# Substitutions in a nanobody designed against NrdR

A surface that mixes hydrocarbon with charges of both signs is a difficult partner, because a binder must cover the nonpolar patches without stranding the charged groups beside them. The site studied here, on the transcriptional repressor NrdR from the Patescibacteria group, posed this problem across its helices and loops. The binder was a 126-residue nanobody. Nothing was synthesized or tested, and all structures and binding effects are predictions.

Target sequence: MNCPKCHYNNTKVYDTRTTQSGKVTRRRRQCLECKHRFTTVEEVKIFDLMVKKRNGQEVIFSEKKLEQGIRKAFNKRPVDNAKIAKLVQDVIEDVLQASKNPISSVKVGKLVLKNLEKVDKVAFICYSAMFSNFDSVDDFINLVRPKS

Starting binder: QVQLQESGGGLVQAGGSLRLSCAASGNISSIKVTGWYRQAPGKERELVASIYSGGGTDYADSVKGRFTISRDNAKNTVYLQMNSLKPEDTAVYYCAADTLALGYRQYRNDEFFDYWGQGTQVTVSS

Structure prediction before any mutation:
Amino acid sequence: MNCPKCHYNNTKVYDTRTTQSGKVTRRRRQCLECKHRFTTVEEVKIFDLMVKKRNGQEVIFSEKKLEQGIRKAFNKRPVDNAKIAKLVQDVIEDVLQASKNPISSVKVGKLVLKNLEKVDKVAFICYSAMFSNFDSVDDFINLVRPKS
Amino acid sequence: QVQLQESGGGLVQAGGSLRLSCAASGNISSIKVTGWYRQAPGKERELVASIYSGGGTDYADSVKGRFTISRDNAKNTVYLQMNSLKPEDTAVYYCAADTLALGYRQYRNDEFFDYWGQGTQVTVSS
């Protein structure tokens, strides 16, 4: 790892911490030449994954946008951040296992819905309403009270 | 996880009737909606009819009054009764199922069904 200050090609690691359920590793490093200290972050990246929106546009898959959408489904109700983080990671695993590039936004939304149904029925209903662009009361009634 | 097998397709004269069957196996208790789609040569696949586990149904306008979707819970089978058949009804008919109970409009888009059968040919001669 090159030093970001002096570009010397040898640095040492003096502290390592793993966060976010083992998905992010933070390493504190020191340059062996100029003694500059800096932090590096190691995480798995979802390179080159595209989402095909309903209008045909392709956008880069964004974990942050996924998390924001999931959080909106809870509508400021109290929910544990660890529960949200696990839910986001479970959806990402399902997206990667789908092995499609581009993956349709419909498929991503369904994977979110399948995970929400197991965790929180109210969030599931809220996300379904946002996802489905409901046009009538009948659409909502069918979601809340399916004929099971 | 869920397997679907269609049967009952074939050749029939215009004005005739057929009954298609879609037998489900595997994790059948998870199924919340079952639908029939059809695809004619050179055309996009379209919803024909759908039925929710609770009994709610939806039909394409082109088949209303001629086709009836029904379910036999004891046999884990969904039926499509097709009456007054027309040459325009000639297509491959597919059974599809999903484990979420979304709105009727969503299930007119075939991307919302996760499980699909192999299809059965229906040919209506003039």

Numbering is sequential along each chain and follows no antibody scheme. All substitutions were in the binder, and each candidate was built on, and compared with, the best design so far.

The starting interface rested on the binder's third complementarity-determining loop, CDR3. Its Leu100, Leu102 and Phe112 covered a nonpolar patch that included target Val106, Leu113, Phe124 and Phe131. Binder Asp98 and Asp114 paired with target lysines, and binder Arg105 with target Asp135.

## p.Leu100Val

The p.Leu100Val form of the binder was predicted to grip the target far less tightly. Leu100, in CDR3, had rested against target Leu113, Lys114 and Phe124, whereas the valine variant could not be placed reliably. Valine is one carbon smaller and may have been too short to fill this site.

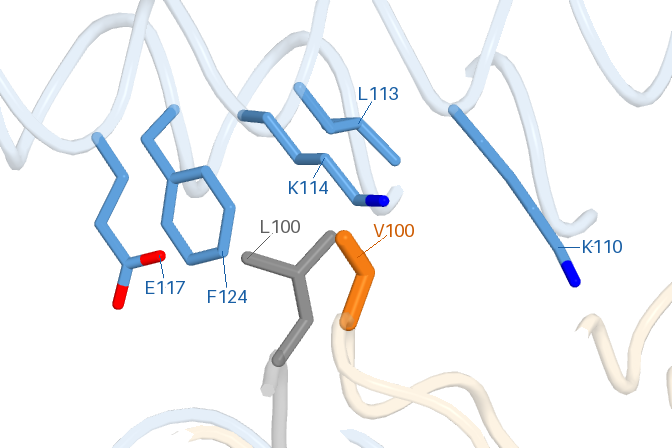
Close-up of p.Leu100Val near target Lys110, Leu113, Lys114 and Phe124, with the old side chain gray, the new one orange and target residues blue. Dashes in these pictures mark polar contacts in a single prediction; the text goes by what most predictions agree on, which may be fewer bonds.

## p.Leu100Ile and p.Phe112Leu

Upon p.Leu100Ile and p.Phe112Leu, the complex was predicted to form about as readily. Ile100 lay along target Lys110 and Lys114, away from Leu113 and Phe124. Leu112 lost target Phe131 but kept Val106 and the backbone hydrogen bond to Lys110, while binder Glu111 left Val106. Because isoleucine branches as valine does, size seemed a likelier cause of the valine result than branching. Neither substitution was retained.

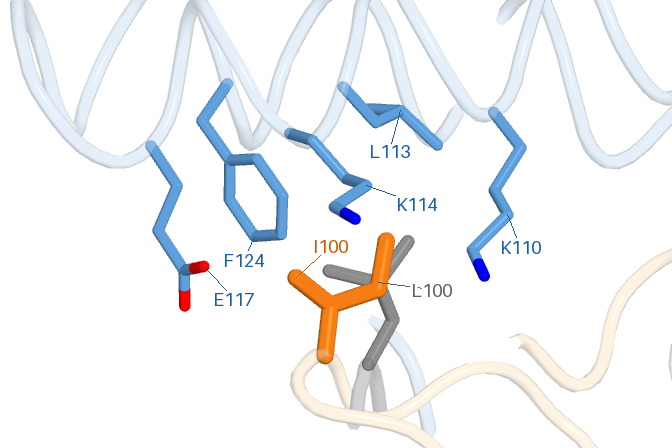
Close-up of p.Leu100Ile with target Lys110, Leu113, Lys114 and Phe124.

## p.Tyr52Phe

All told, the p.Tyr52Phe variant was expected to bind essentially no differently. Tyr52, in CDR2, had only grazed target Lys147, and phenylalanine made no lasting contact. The hydroxyl apparently contributed little at this stage, and tyrosine was kept.

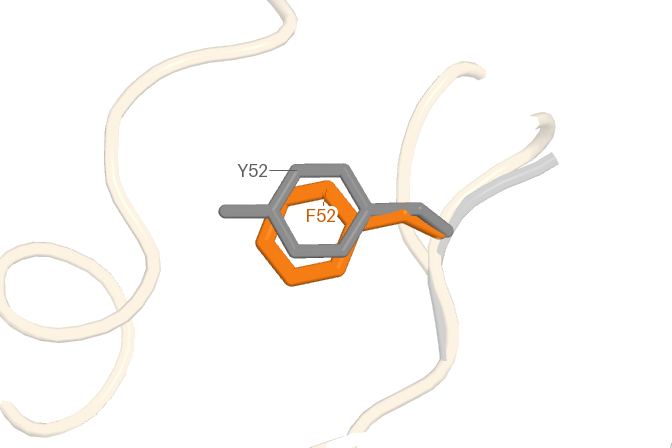
Close-up of p.Tyr52Phe, with the old binder laid onto the new pose and no target residue near enough to draw.

## p.Lys32Arg and p.Gly103Ser

The pair p.Lys32Arg and p.Gly103Ser was flagged for a predicted affinity gain. Neither original residue had engaged the target consistently. Arg32, in CDR1, now formed a salt bridge with target Glu117, plausibly through its longer reach, and Ser103, in CDR3, met target Asn142. Binder Leu102 also gained a backbone hydrogen bond to target Lys147, and binder Gln106 reached target Phe134. The credit could not be divided, and both substitutions were carried forward.

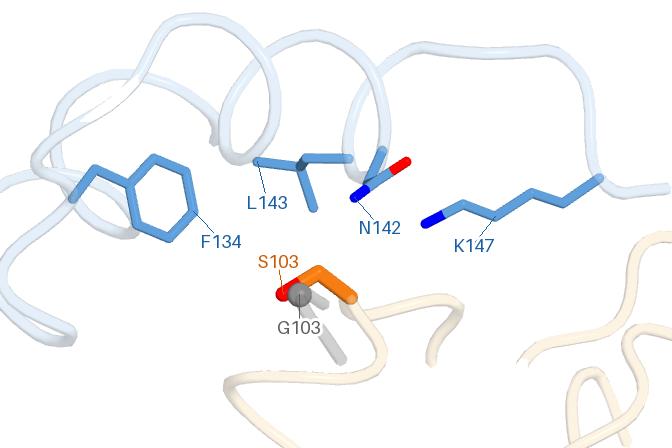
Close-up of p.Gly103Ser with target Phe134, Asn142, Leu143 and Lys147.

## p.Ala101Gly and p.Asn109Ser

The p.Ala101Gly, p.Asn109Ser mutant was expected to bind less avidly than the best design so far. Ala101 had made a backbone hydrogen bond to target Lys147, whereas glycine only brushed Leu143. Ser109 lost the asparagine's marginal contact with target Val106. Binder Leu102 and Ser103 also lost contacts, suggesting that glycine's flexibility may have loosened CDR3, although its effect was not isolated.

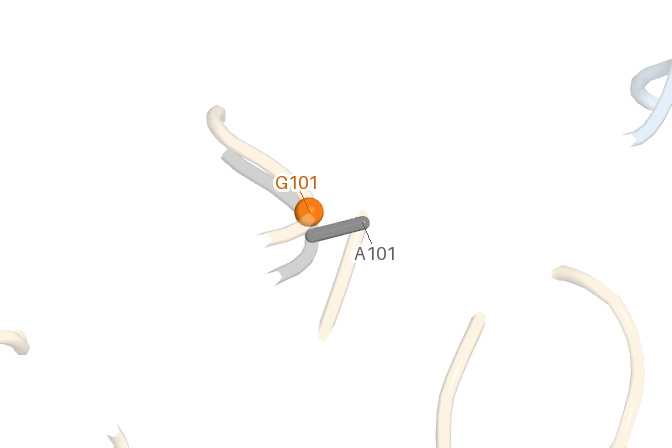
Close-up of p.Ala101Gly, with the old binder laid onto the new pose and no target residue near enough to draw.

## p.Thr99Trp and p.Asp114Asn

The binder carrying p.Thr99Trp and p.Asp114Asn was predicted to grip less tightly. Trp99 lay against target Leu113 and Lys114, where threonine had scarcely reached Lys114. However, the salt bridges from Asp114 to target Lys107, Lys110 and Lys114 gave way to a hydrogen bond from neutral asparagine to Lys110. The binder shifted, and its Leu102 exchanged target Phe124 for Phe134. The added nonpolar contact seemingly did not offset the lost charge pairing and the displacement.

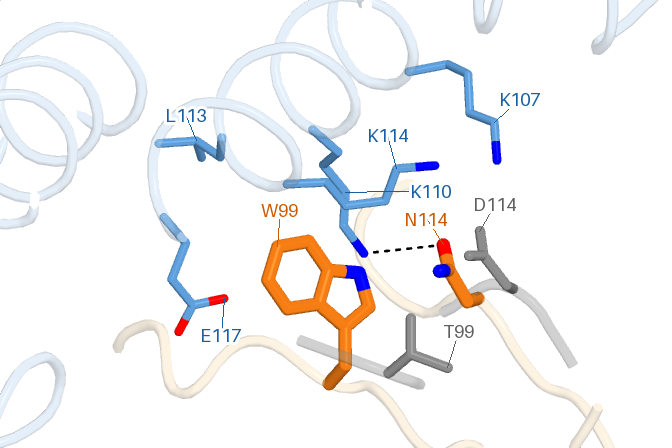
Close-up of p.Thr99Trp and p.Asp114Asn with target Lys107, Lys110, Leu113 and Lys114.

## p.Ser103Met

Upon p.Ser103Met, the modelled complex formed far less readily. Methionine reached target Phe134 and Asp139 in place of serine's partner, Asn142, and binder Tyr52 and Leu102 lost their hold on target Lys147. This single substitution suggested that a long nonpolar chain at position 103 disturbed its neighbours, even while finding contacts of its own.

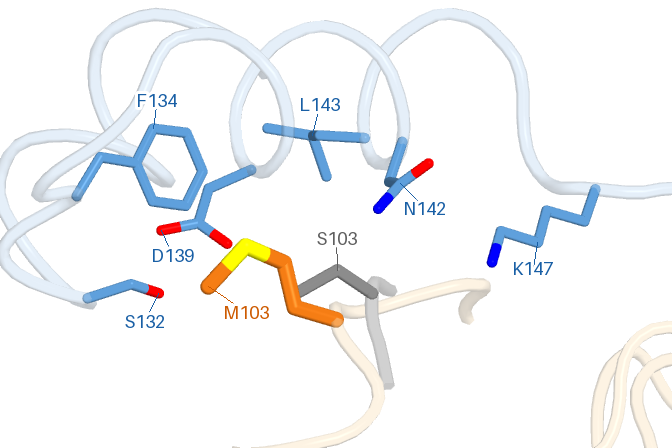
Close-up of p.Ser103Met with target Phe134, Asp139, Asn142 and Lys147.

## p.Arg105Asn and p.Phe112Trp

Overall, the p.Arg105Asn, p.Phe112Trp variant was predicted to bind far more weakly. Arg105 had formed salt bridges with target Asp135 and Asp139, but the short, neutral asparagine hardly reached Asp139. Trp112 kept the phenylalanine's contacts and added target Leu113, while binder Leu100 lost that same residue. A new salt bridge between binder Asp58 and target Lys147 did not compensate. Loss of the positive charge was a plausible cause, though crowding by tryptophan could not be excluded.

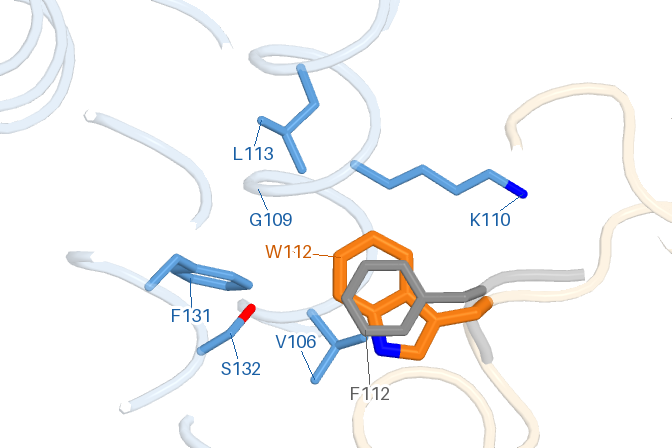
Close-up of p.Phe112Trp with target Val106, Lys110, Leu113 and Phe131.

## p.Tyr52Glu and p.Leu102Trp

The combination of p.Tyr52Glu and p.Leu102Trp was flagged for a large predicted affinity loss. Tyr52 had by now settled against target Lys147, while Leu102 touched target Phe124 and bonded to Lys147 through its backbone. No dependable arrangement emerged for the variant. Tryptophan may have overfilled a site fitted to leucine, or glutamate may have been a poor replacement for a ring.

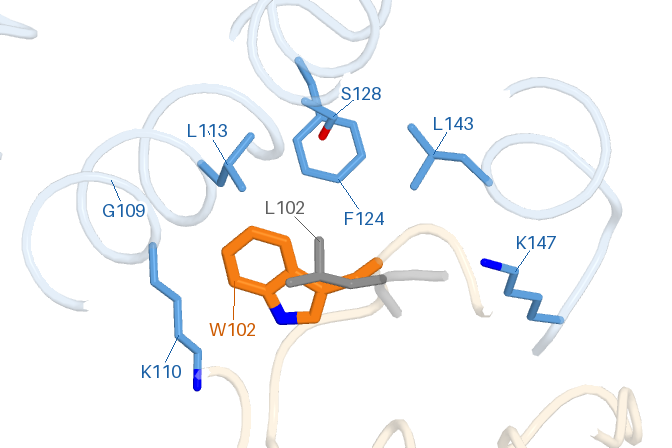
Close-up of p.Leu102Trp, laid onto the earlier design's pose, with target Leu113, Phe124, Leu143 and Lys147.

## p.Gly55Tyr and p.Ser103Asp

The p.Gly55Tyr, p.Ser103Asp mutant was expected to bind far less avidly than the best design so far. Gly55, in CDR2, had skirted target Lys147, and Ser103 had met target Asn142. The new complex was too uncertain to assign contacts. Aspartate would have brought negative charge near target Asp139, and tyrosine would have added considerable bulk, so either could have been responsible.

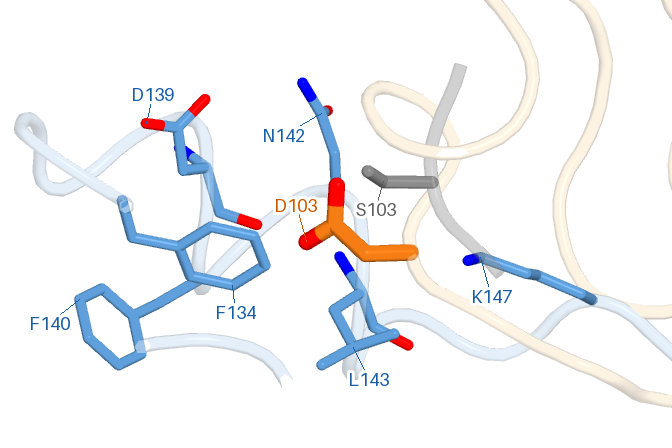
Close-up of p.Ser103Asp, laid onto the earlier design's pose, with target Phe134, Asp139 and Asn142.

## p.Leu102Phe and p.Ser103Tyr

The form bearing p.Leu102Phe and p.Ser103Tyr was predicted to grip far less tightly. Phe102 lay against target Phe134 and Leu143, abandoning leucine's partners Phe124 and Lys147. Tyr103 lost target Asn142 and found no replacement. The binder moved, and its Gln106 lost a hydrogen bond to target Ser132. Adjacent rings were probably too bulky for this stretch of CDR3.

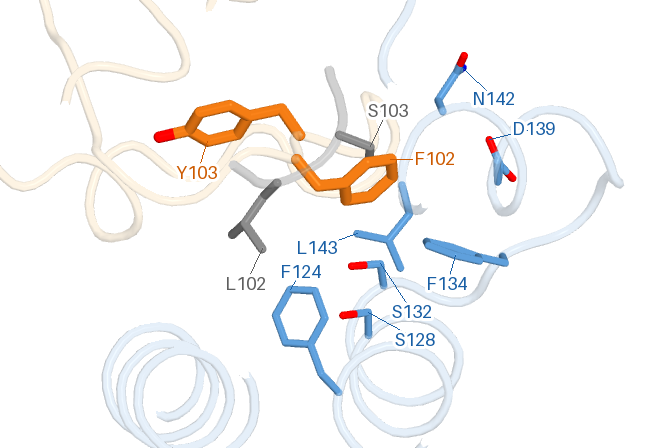
Close-up of p.Leu102Phe and p.Ser103Tyr with target Phe124, Phe134, Asn142 and Leu143.

## p.Leu100Trp and p.Ala101Tyr

With p.Leu100Trp and p.Ala101Tyr, the complex was predicted to form far less readily. Leu100 had nestled among target Lys110, Leu113, Lys114 and Glu117, and the Ala101 backbone had bonded to target Lys147. The variant had no well-defined placement. Taken with the valine and isoleucine candidates, this was consistent with a narrow size preference at position 100, although Tyr101 might also have been at fault.

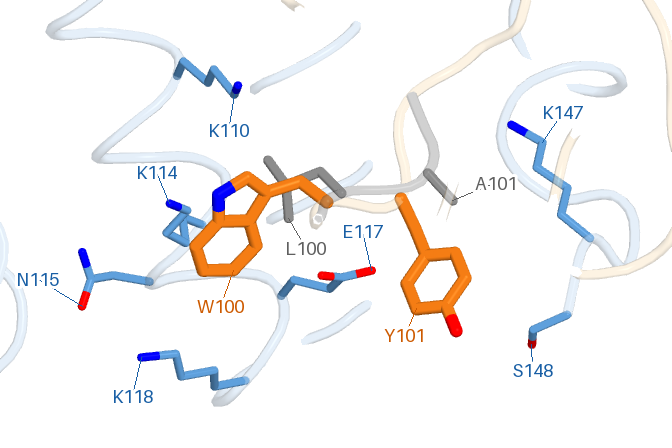
Close-up of p.Leu100Trp and p.Ala101Tyr, laid onto the earlier design's pose, with target Lys110, Lys114, Glu117 and Lys147.

## p.Tyr52Asn and p.Leu102Val

On balance, the p.Tyr52Asn, p.Leu102Val variant was expected to bind far more weakly. Both side chains shrank, at positions that had engaged target Lys147 and Phe124, and no trustworthy complex was obtained. Valine may have fallen short of Phe124, while asparagine offered no ring to lie against the lysine.

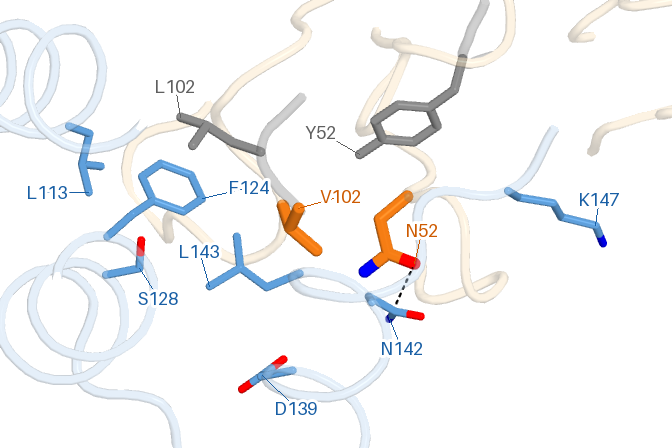
Close-up of p.Leu102Val and p.Tyr52Asn with target Phe124, Asn142, Leu143 and Lys147.

## p.Asp98Glu and p.Phe113Leu

The pair p.Asp98Glu and p.Phe113Leu was flagged for a large loss of predicted affinity. Asp98 had formed a salt bridge with target Lys110, which binder Phe113 only grazed. The variant's position could not be established. Glutamate preserved the charge, so its extra length may have spoiled the geometry, or Phe113 may have supported the shape of CDR3.

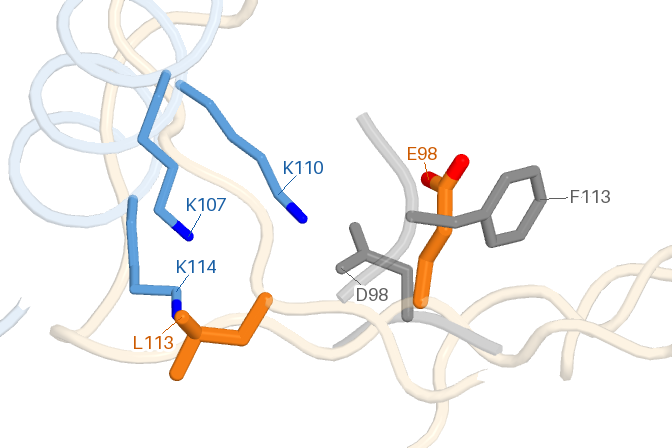
Close-up of p.Asp98Glu and p.Phe113Leu, laid onto the earlier design's pose, with target Lys107, Lys110 and Lys114.

## p.Asp98Ser and p.Leu102Val

The p.Asp98Ser, p.Leu102Val mutant was predicted to bind far less avidly than the best design so far. Serine removed the charge that had paired with target Lys110, and valine shortened the side chain facing target Phe124. No reliable complex resulted. Valine at this position had already accompanied a large loss, so the cost of serine itself remained unknown.

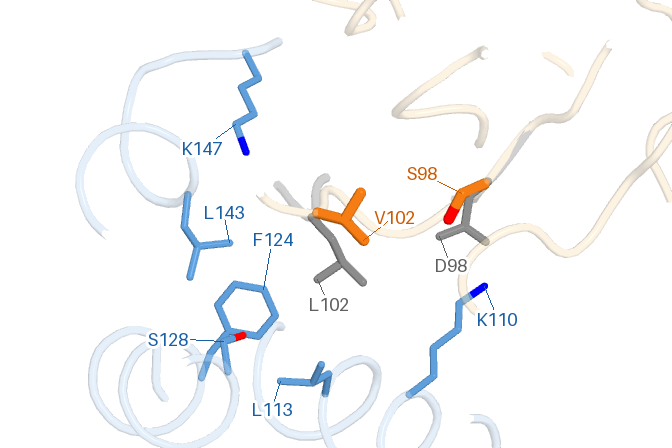
Close-up of p.Leu102Val and p.Asp98Ser, laid onto the earlier design's pose, with target Lys110, Leu113 and Phe124.

## p.Tyr104Arg and p.Arg105Lys

The binder with p.Tyr104Arg and p.Arg105Lys was predicted to grip far more tightly. Tyr104 no longer had a consistent partner, whereas Arg104 lay against target Asn142 and bonded to it through the backbone. Lys105 kept the salt bridges to target Asp135 and Asp139, and added contact with Phe134 and a hydrogen bond to the Asn133 backbone. Binder Ser103 gained target Leu143, and binder Gln106 switched its hydrogen bond from target Ser132 to Ser128. Extra positive charge probably suited this acidic region, though neither substitution was examined alone. Both were carried forward.

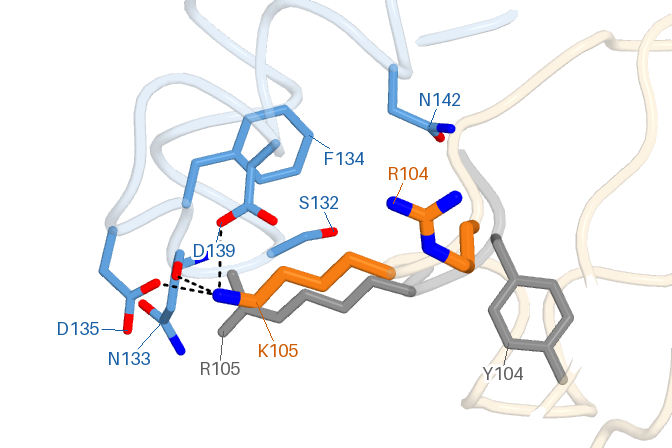
Close-up of p.Arg105Lys and p.Tyr104Arg with target Asn133, Phe134, Asp135, Asp139 and Asn142.

## p.Gln106Ala

Upon p.Gln106Ala, the modelled complex formed more readily. Binder Gln106 had hydrogen-bonded to target Ser128 and touched Ser132 and Phe134, but alanine kept only Ser132. The binder shifted, bringing its Leu100 onto target Phe124, Ala101 onto Leu143 and Tyr52 onto Asn142. It gave up the Arg32 salt bridge to target Glu117 and the contacts of Tyr52 and Gly54 with target Lys147. Removing bulk may have let CDR3 seat more favorably. The substitution was retained.

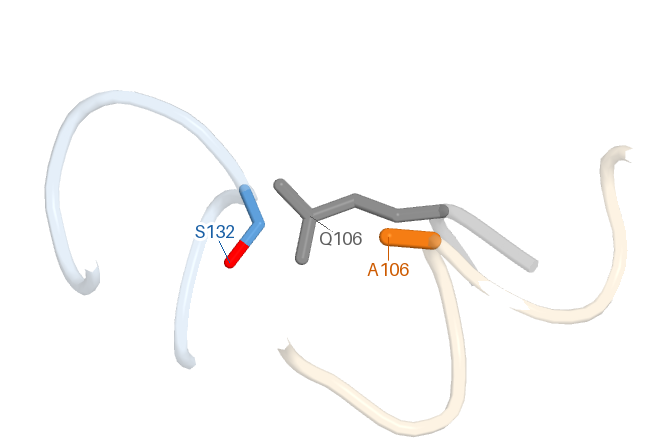
Close-up of p.Gln106Ala with target Ser132, the old binder laid onto the new pose.

## The resulting design and the preferences of the site

The best design overall combined p.Lys32Arg, p.Gly103Ser, p.Tyr104Arg, p.Arg105Lys and p.Gln106Ala. It was predicted to bind far more strongly than the starting nanobody, with a confidently modelled interface.

Final binder: QVQLQESGGGLVQAGGSLRLSCAASGNISSIRVTGWYRQAPGKERELVASIYSGGGTDYADSVKGRFTISRDNAKNTVYLQMNSLKPEDTAVYYCAADTLALSRKAYRNDEFFDYWGQGTQVTVSS

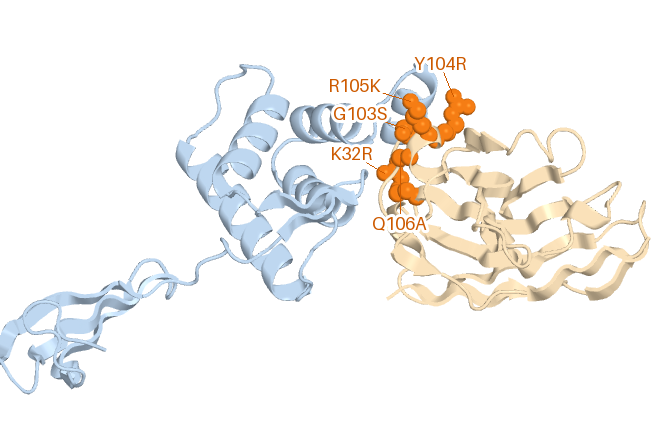
The whole final complex, with the target pale blue, the binder pale orange and side chains that differ from the start shown as orange spheres.

The predictions favored a CDR3 with a nonpolar core and charges matched to each side of the site. In the final model, binder Leu100 covered target Lys110, Leu113 and Phe124, binder Leu102 covered target Ser128, Phe131 and Ser132, and binder Phe112 covered target Val106 and Phe131. Binder Asp98 and Asp114 paired with target Lys110. Opposite the acidic region, binder Arg104 paired with target Asp138 and Asp139, and binder Lys105 with target Asp135.

Small side chains were preferred between these anchors: alanine at binder positions 101 and 106, and serine at 103, where it hydrogen-bonded with target Ser132. At the rim, binder Arg32 bonded to the backbone of target Leu143, Tyr52 lay against target Asn142, and Ser29, Ser53 and framework Asn73 engaged the target's terminal Lys147 and Ser148.

The clearest changes to avoid were valine at binder position 100 and methionine at 103, each examined alone. Paired substitutions argued less directly against aromatic bulk at positions 99 to 103, valine at 102, glycine at 101, negative charge at 103, replacing Asp98, and neutralizing position 105 or 114. Overall, the predictions favored leucine-sized nonpolar side chains at 100 and 102, acids facing the target's lysines, bases facing its aspartates, and little bulk in between.